# Fitting a nanobody to an ArpU family regulator

How does one small protein satisfy a surface that is greasy in one place and charged in the next? Our target, an ArpU family transcriptional regulator, poses that problem with a mostly helical site where aromatic and aliphatic side chains lie among acids and bases. Covering the nonpolar parts can be rewarding, but burying a charge without a partner is costly.

The target sequence is: MLLFKEANVDKTASNVKEFLTNDYQKLCAIAGANIKSPAISGLPTAPPAGNSKETQITEVMWARDILRIINQSINACSADSRKILLGKMDFEKDYILQNDLGVSHTKFYSMLRFAYNEFADAFEYRGRPLLKNKADLHIYDQ

The starting nanobody is: EVQLVESGGGLVQAGGSLRLSCVASGITVGTSLIAWYRQPPGNERDWVATIYFSSITYADSVKGRFTVSRDNAKNTLYLQMNSLEPEDTATYYCWDVIDDIWGQGTLVTVSS

Here is the predicted structure of the unmutated complex.
């Protein structure tokens, strides 16, 4: 038995990809929910449900904090990894990213897996104070 | 450490156009949640537009006249303002929503 569990590189990369493409978009939508001015310019007639205004503000701040940690984690990655992560999040085609990096097909996908795993390491460290164990995006084999 | 600097404001005749810039440092505009706001003289700040991820949204009062774009190589956001009206007179700010950092603003004056 190893002293520490080893993460599965391929499964971790897939999980990080899902997080950065799907959860990131949801977080941005939540973080922007009260940016628009109409709610403060109109007379509140009734809250939508329960104490949804206070709950909504709390969710906005929570989402902004997570987005900050995501951005800091991307910025902590190596230069090539940052370029790859930003391109993937902007839905850039892999062929374009590969050509920009000037690497072979095999080298590109090796670099892509490395970039996602580098992000997982940085995000776990930086996210632990806020998210505790949920900051751990690594996937482990049994 | 995050810093936003707006520029491009000035005096313009009604019906005219201006392009504002928001130059960022300490963040990457391509993946940041950034908003344009404006503050008319003697009034509260009004939301103008938001860019997040690949999505851009506009206030109804500027839809069709204002366009947000970005240049990732220069780490800069732009606000192209067309068909300007005197009611567009305001100080325009960009806001890094994630870090809660505002720029210093740039004044736009639209004369009749």
């Amino acid at each position: 038995m190893l002293l520490f569990k080893e993460a599965n590189v391929d499964k971790t990369a897939s999980n990080v990809k899902e997080f950065l493409t799907n959860d990131y978009q949801k977080l941005c939508a939540i973080a922007g929910a009260n940016i628009k001015s109409p709610a403060i310019s109109g007379l509140p007639t009734a809250p939508p449900a329960g104490n949804s205004k206070e709950t909504q503000i709390t969710e906005v701040m929570w989402a902004r904090d997570i987005l900050r940690i995501i951005n800091q984690s991307i910025n902590a990655c190596s230069a090539d990894s940052r370029k790859i992560l930003l391109g993937k999040m902007d839905f850039e085609k892999d062929y374009i990213l590969q050509n920009d990096l000037g690497v072979s097909h095999t080298k590109f996908y090796s670099m892509l897996r490395f970039a996602y795993n580098e992000f997982a390491d940085a995000f776990e460290y930086r996210g632990r104070p806020l998210l505790k164990n949920k900051a751990d995006l690594h996937i482990y084999d049994q | 450490e995050v810093q936003l600097v707006e520029s491009g404001g000035g005096l313009v005749q009604a019906g005219g156009s201006l392009r504002l810039s928001c130059v960022a440092s300490g963040i990457t505009v391509g993946t940041s949640l950034i908003a344009w706001y404006r503050q008319p003289p003697g009034n509260e700040r009004d939301w103008v537009a938001t860019i997040y991820f690949s999505s851009i949204t506009y206030a109804d009062s500027v839809k069709g006249r204002f366009t947000v774009s970005r240049d990732n190589a220069k780490n800069t956001l732009y606000l192209q303002m067309n068909s300007l009206e005197p009611e567009d007179t305001a100080t325009y700010y960009c806001w890094d929503v994630i870090d809660d950092i505002w720029g210093q603003g740039t004044l736009v004056t639209v004369s009749s």

Numbering runs sequentially along each chain, without an antibody scheme. Every structure and outcome here is a computed prediction, untested by experiment. Each candidate adds mutations to the parent sequence, meaning the best design so far.

## T31N and S55K

We begin in the binder's CDR1, where T31 touches target L86 and makes a backbone hydrogen bond to target Y24. S55, in CDR2, has no steady contact. As far as predicted binding goes, T31N with S55K is beneficial, and both carry forward. N31 now hydrogen-bonds to target N71, and K55 to target Q25. Either could explain the gain.

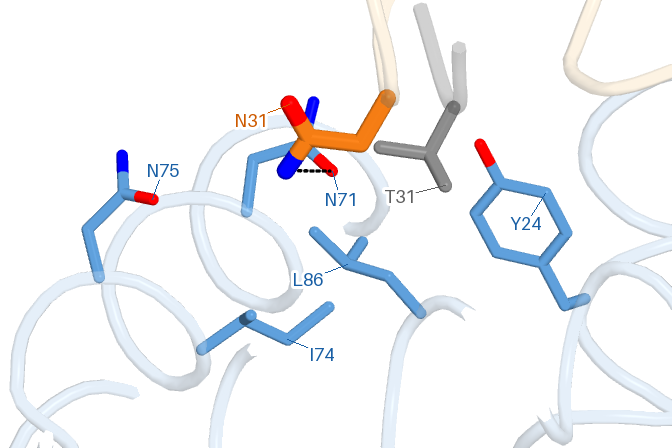
T31N near target Y24, N71 and L86, with the old side chain gray, the new one orange and target residues blue. Only one of the repeated predictions is pictured each time, with dashes for its possible hydrogen bonds; the text counts only contacts that most of the models share.

## Y52S and F53T

In CDR2, Y52 contacts target Q25 and C28, while F53 lies against target Y24, L86, M89 and D90. The binder bearing Y52S and F53T badly underperforms the parent sequence in predicted binding. No reliable pose emerges. Losing two rings at once probably removes too much buried surface.

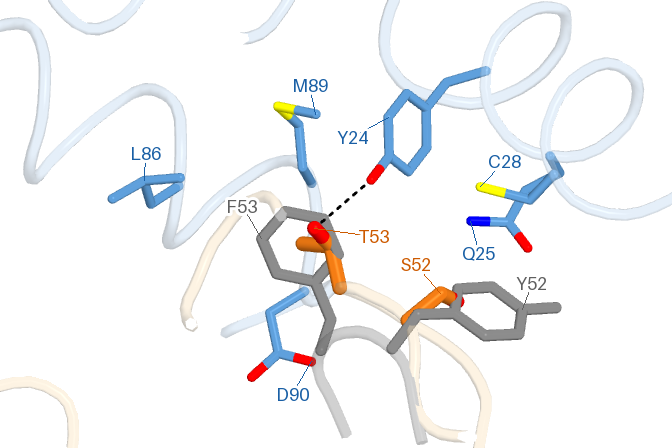
Y52S and F53T near target Y24, C28 and M89.

## F53Y and S54R

Now F53 changes along with S54, which hydrogen-bonds to target D90. Introducing F53Y and S54R is expected to lower binding sharply. Y53 hydrogen-bonds to the target's M89 backbone and R54 forms a salt bridge with D90, but the pose shifts. Those attractive contacts do not explain the loss.

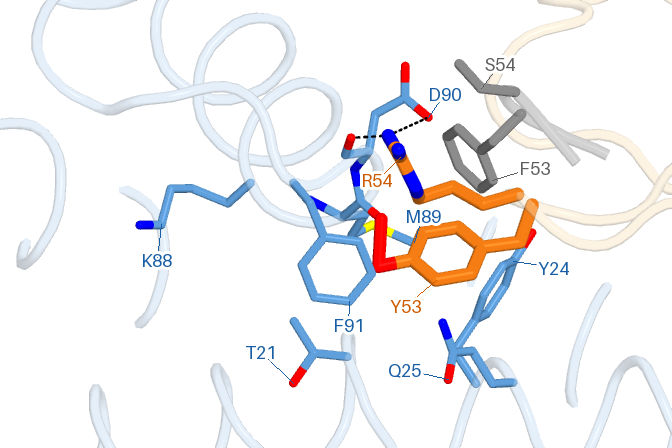
F53Y and S54R near target M89, D90 and F91.

## N31H and F53P

Binder N31 contacts target N71 and L86, and F53 covers the neighboring nonpolar patch. The N31H, F53P variant is judged the better binder in the model and becomes the parent sequence. In a shifted pose, P53 touches target C28, while H31 spreads over L86, M89 and D90. Histidine may be taking over the phenylalanine's job.

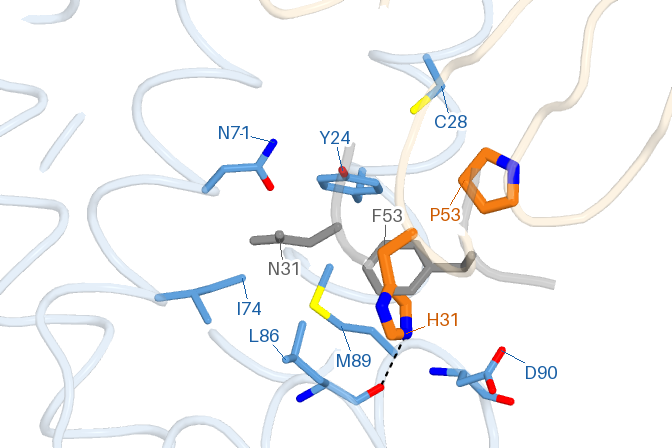
N31H and F53P near target C28, L86 and M89.

## L33R and D99E

L33 in CDR1 rests on target A31, and D99 in CDR3 forms a salt bridge with target R68. After L33R and D99E, predicted binding deteriorates severely, leaving no dependable pose. Arginine against a small nonpolar residue is a plausible culprit, though it is not tested alone.

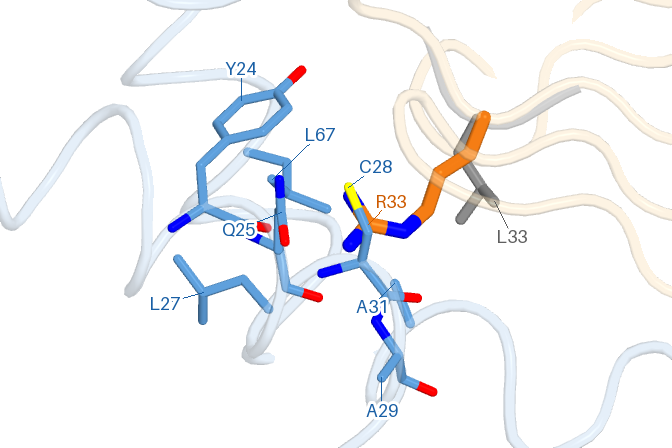
L33R, laid onto the parent's pose, near target C28 and A31.

## G30R, H31I and D99N

Binder G30 only grazes target D90, H31 covers the L86 patch, and D99 pairs with target R68. For predicted binding, G30R, H31I and D99N together are beneficial, and all three stay. R30 forms salt bridges with target D90 and E92, while I31 nestles against Y24, L86 and M89. Matching charge to charge and grease to grease apparently outweighs the lost R68 bridge.

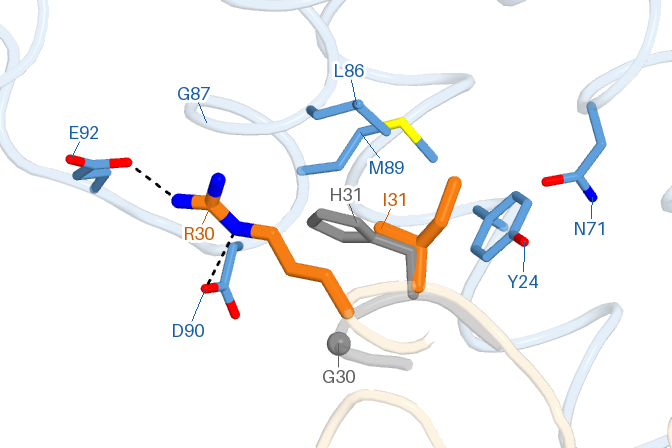
G30R and H31I near target Y24, L86, D90 and E92.

## G26E and I31T

In CDR1, G26 has no lasting contact, whereas I31 touches target Y24, L86 and M89. The binder bearing G26E and I31T is predicted to underperform the parent sequence. E26 finds no partner. T31 keeps the backbone bond to Y24 but packs only against M89, so reduced nonpolar coverage is the likely cost.

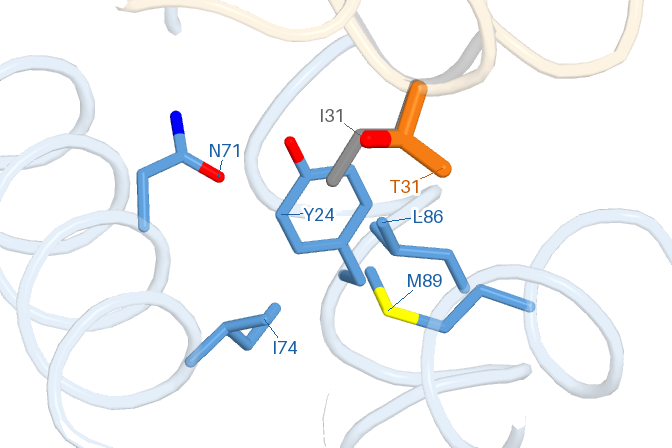
I31T near target Y24, L86 and M89.

## R30G, I31N and I56T

Binder R30 pairs with the target's two acids, I31 fills the nonpolar patch, and I56 in CDR2 has no steady partner. Introducing R30G, I31N and I56T is expected to lower binding. Both salt bridges vanish, N31 packs only against target M89, and T56 stays uninvolved. The CDR1 losses probably account for this.

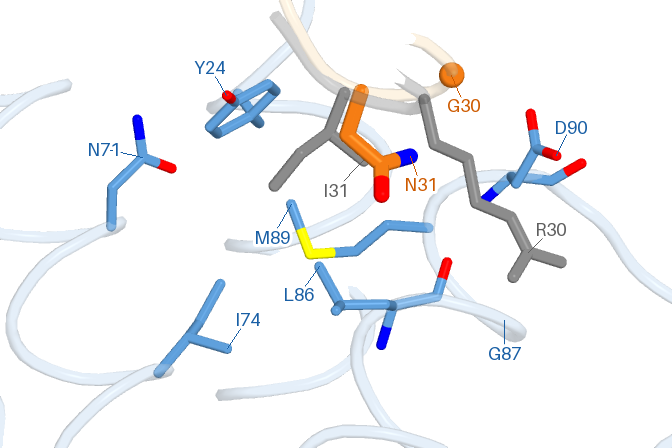
R30G and I31N near target L86, M89 and D90.

## L33Q and P53W

Binder L33 touches target A31, and P53 now meets target Y24 and C28. The L33Q, P53W variant's predicted binding is judged far worse. Q33 hydrogen-bonds to the target's C28 backbone and W53 reaches F91, while binder Y52 loses target G32. The bulky indole or the lost leucine could be responsible.

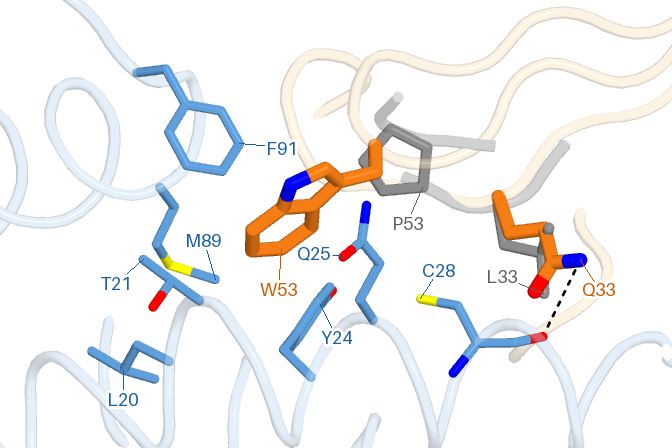
L33Q and P53W near target Y24, C28 and F91.

## I31T, P53F and N99K

Binder I31 and P53 both touch target Y24, and N99 brushes target R68. After I31T, P53F and N99K, modelled binding deteriorates greatly. The pose shifts: F53 covers target Y24, L86, M89 and D90, T31 retains only L86, and K99 has no steady contact. Lysine may be repelled by R68, but three simultaneous changes obscure the cause.

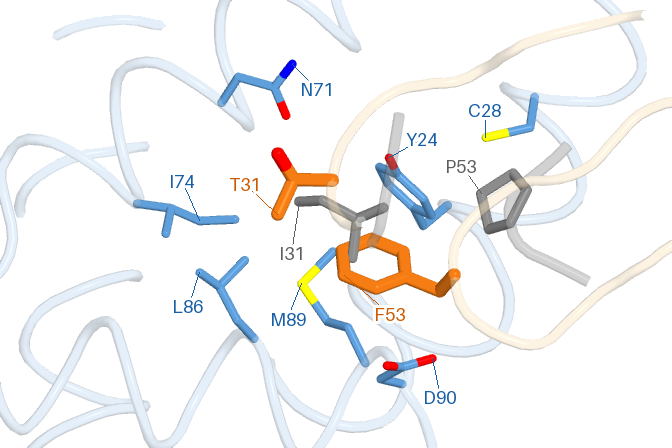
I31T and P53F near target Y24, L86 and M89.

## I31F and Y52M

Binder I31 occupies its patch, while Y52 lies on target C28 and G32, hydrogen-bonding to the G32 backbone. As far as predicted binding goes, I31F with Y52M is detrimental. F31 keeps isoleucine's contacts and adds target D90, but M52 retains only C28, and binder R30 loses target E92. The ring may crowd its neighbor, or tyrosine may be missed.

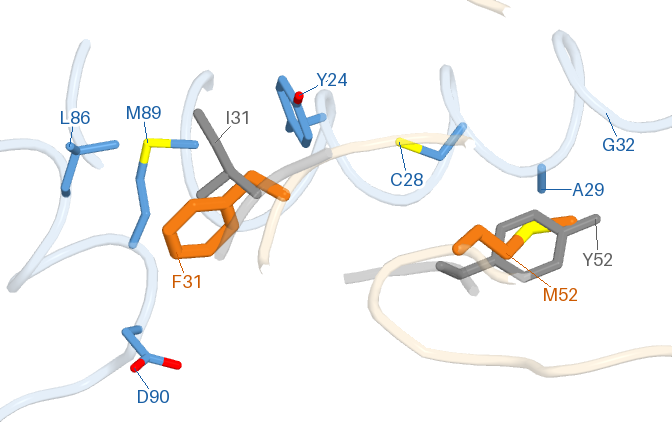
I31F and Y52M near target Y24, C28, G32 and L86.

## I31D and A35V

Next, I31 leaves its nonpolar contacts, and binder A35, which scarcely reaches target I35, grows. The binder bearing I31D and A35V falls far below the parent sequence in predicted binding, without a credible pose. Burying an acid in that patch, near target D90, is probably expensive, though valine may contribute.

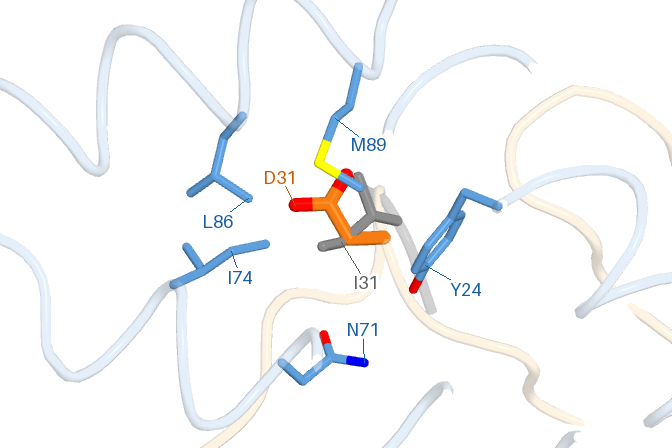
I31D, laid onto the parent's pose, near target Y24, L86 and M89.

## L33M and D100E

Binder L33 sits on target A31, and D100 in CDR3 has no stable contact. Introducing L33M and D100E is expected to leave binding intact, so the parent sequence stays. M33 moves to target C28 and E100 forms a salt bridge with target R64. Contacts lost at target Y24 and G32 may offset those gains.

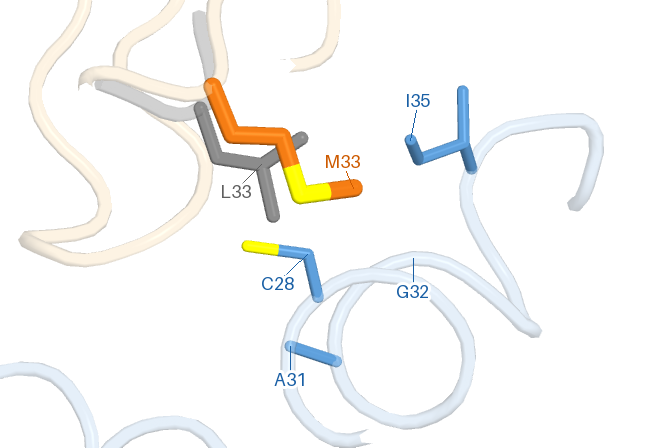
L33M near target C28, A31 and G32.

## R30K and N99H

Binder R30 bridges target D90 and E92, while N99 skims target R68. The R30K, N99H variant's predicted binding is judged about equivalent, and neither mutation is kept. K30 preserves the E92 bridge and still touches L86 and D90, while H99 meets target R68 and N71. Either long, positive side chain seems workable at position 30.

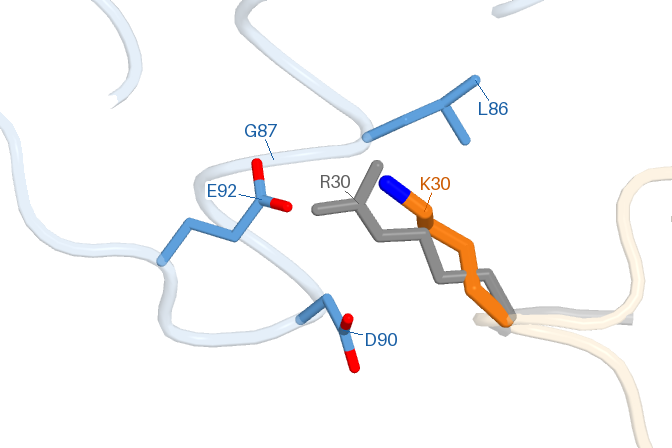
R30K near target L86, D90 and E92.

## R30K, I31D and W95F

Binder R30 and I31 hold the acids and the nonpolar patch, while W95 in CDR3 lightly touches target I35 and R64. After R30K, I31D and W95F, predicted binding deteriorates drastically, and the pose is uncertain. Since K30 was just tolerated, suspicion falls again on aspartate, although W95F could also matter.

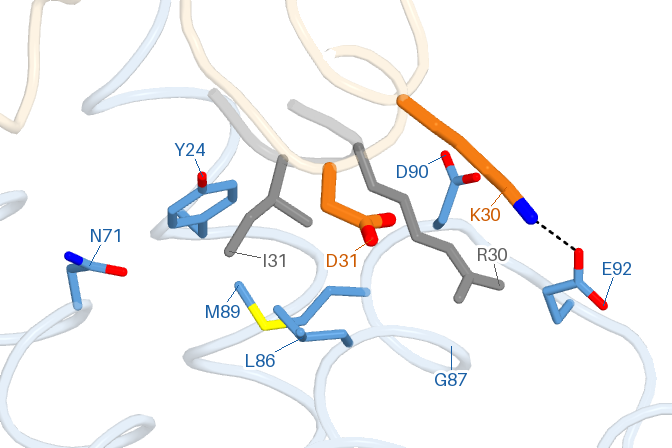
R30K and I31D near target L86, M89, D90 and E92.

## R30G, I31T and P53Y

Binder R30, I31 and P53 together span the target from E92 through L86 to C28. For predicted binding, R30G, I31T and P53Y are strongly detrimental. In a shifted pose, G30 loses contact, T31 gains a hydrogen bond to target N71, and Y53 reaches F91. These additions apparently cannot replace the salt bridges and the original fit.

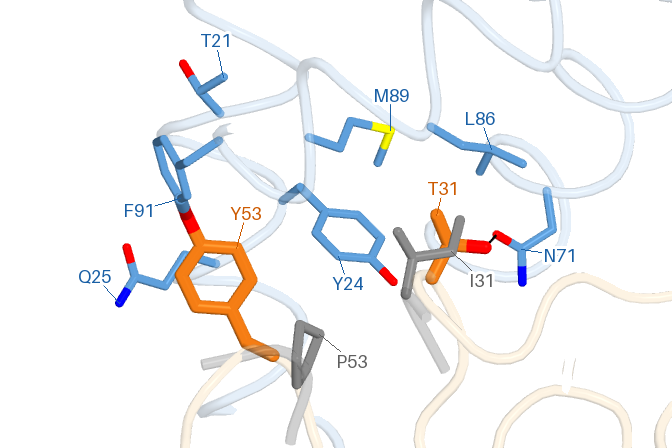
I31T and P53Y near target Y24, N71 and F91.

## T28A and P53F

Binder T28, in CDR1, touches target L86, and P53 touches target Y24 and C28. The binder bearing T28A and P53F is predicted to outperform the parent sequence, and both mutations are kept. A28 still meets L86, and F53 lies against target Y24, Q25 and D90. Framework residues R70 and N72 also engage D90. P53F fared badly alongside I31T and N99K, so its value probably depends on its companions.

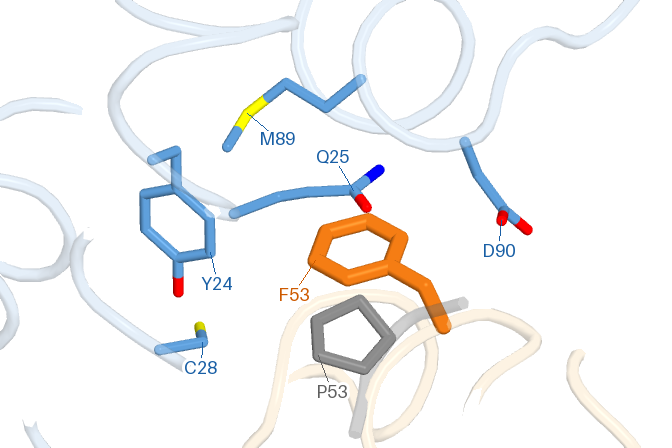
P53F near target Y24, Q25 and D90.

## What this target wants

That candidate is the best overall, with a confident modelled interface and far better predicted binding than the start. It carries T28A, G30R, T31I, S55K and D99N, with phenylalanine restored at 53.

Its sequence is: EVQLVESGGGLVQAGGSLRLSCVASGIAVRISLIAWYRQPPGNERDWVATIYFSKITYADSVKGRFTVSRDNAKNTLYLQMNSLEPEDTATYYCWDVINDIWGQGTLVTVSS

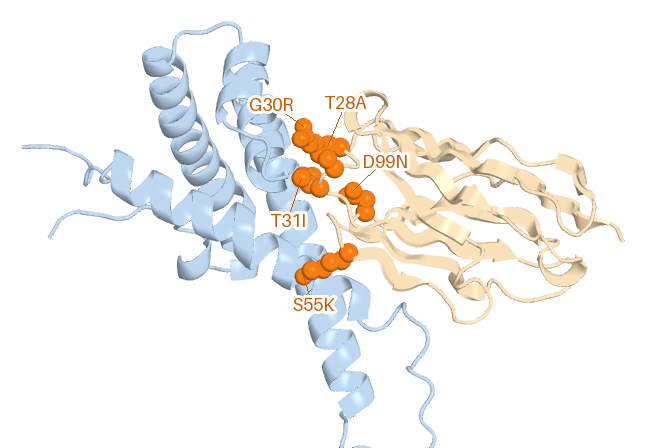
The final complex, with the target pale blue, the binder pale orange and side chains that differ from the start as orange spheres.

The predictions favor a nonpolar center with a charged rim. Binder position 31 suits isoleucine against target Y24, L86 and M89, and position 30 suits arginine or lysine facing D90 and E92. They also favor tyrosine at 52 over target C28, leucine or methionine at 33, and phenylalanine at 53, where proline can also serve.

Binder Y37, W47, W95 and V97 surround target I35, while I98 meets L67 and R68. These contacts appear in both the starting and final designs, but their chemistry is largely unexplored.

The predictions discourage aspartate at 31, arginine or glutamine at 33, shrinking both 52 and 53, and tyrosine or tryptophan at 53, which reach target F91 in every such candidate. All these mutations came with others, so individual blame remains an inference. Above all, the predictions favor keeping the central fit intact, since an extra hydrogen bond or salt bridge alone guarantees nothing.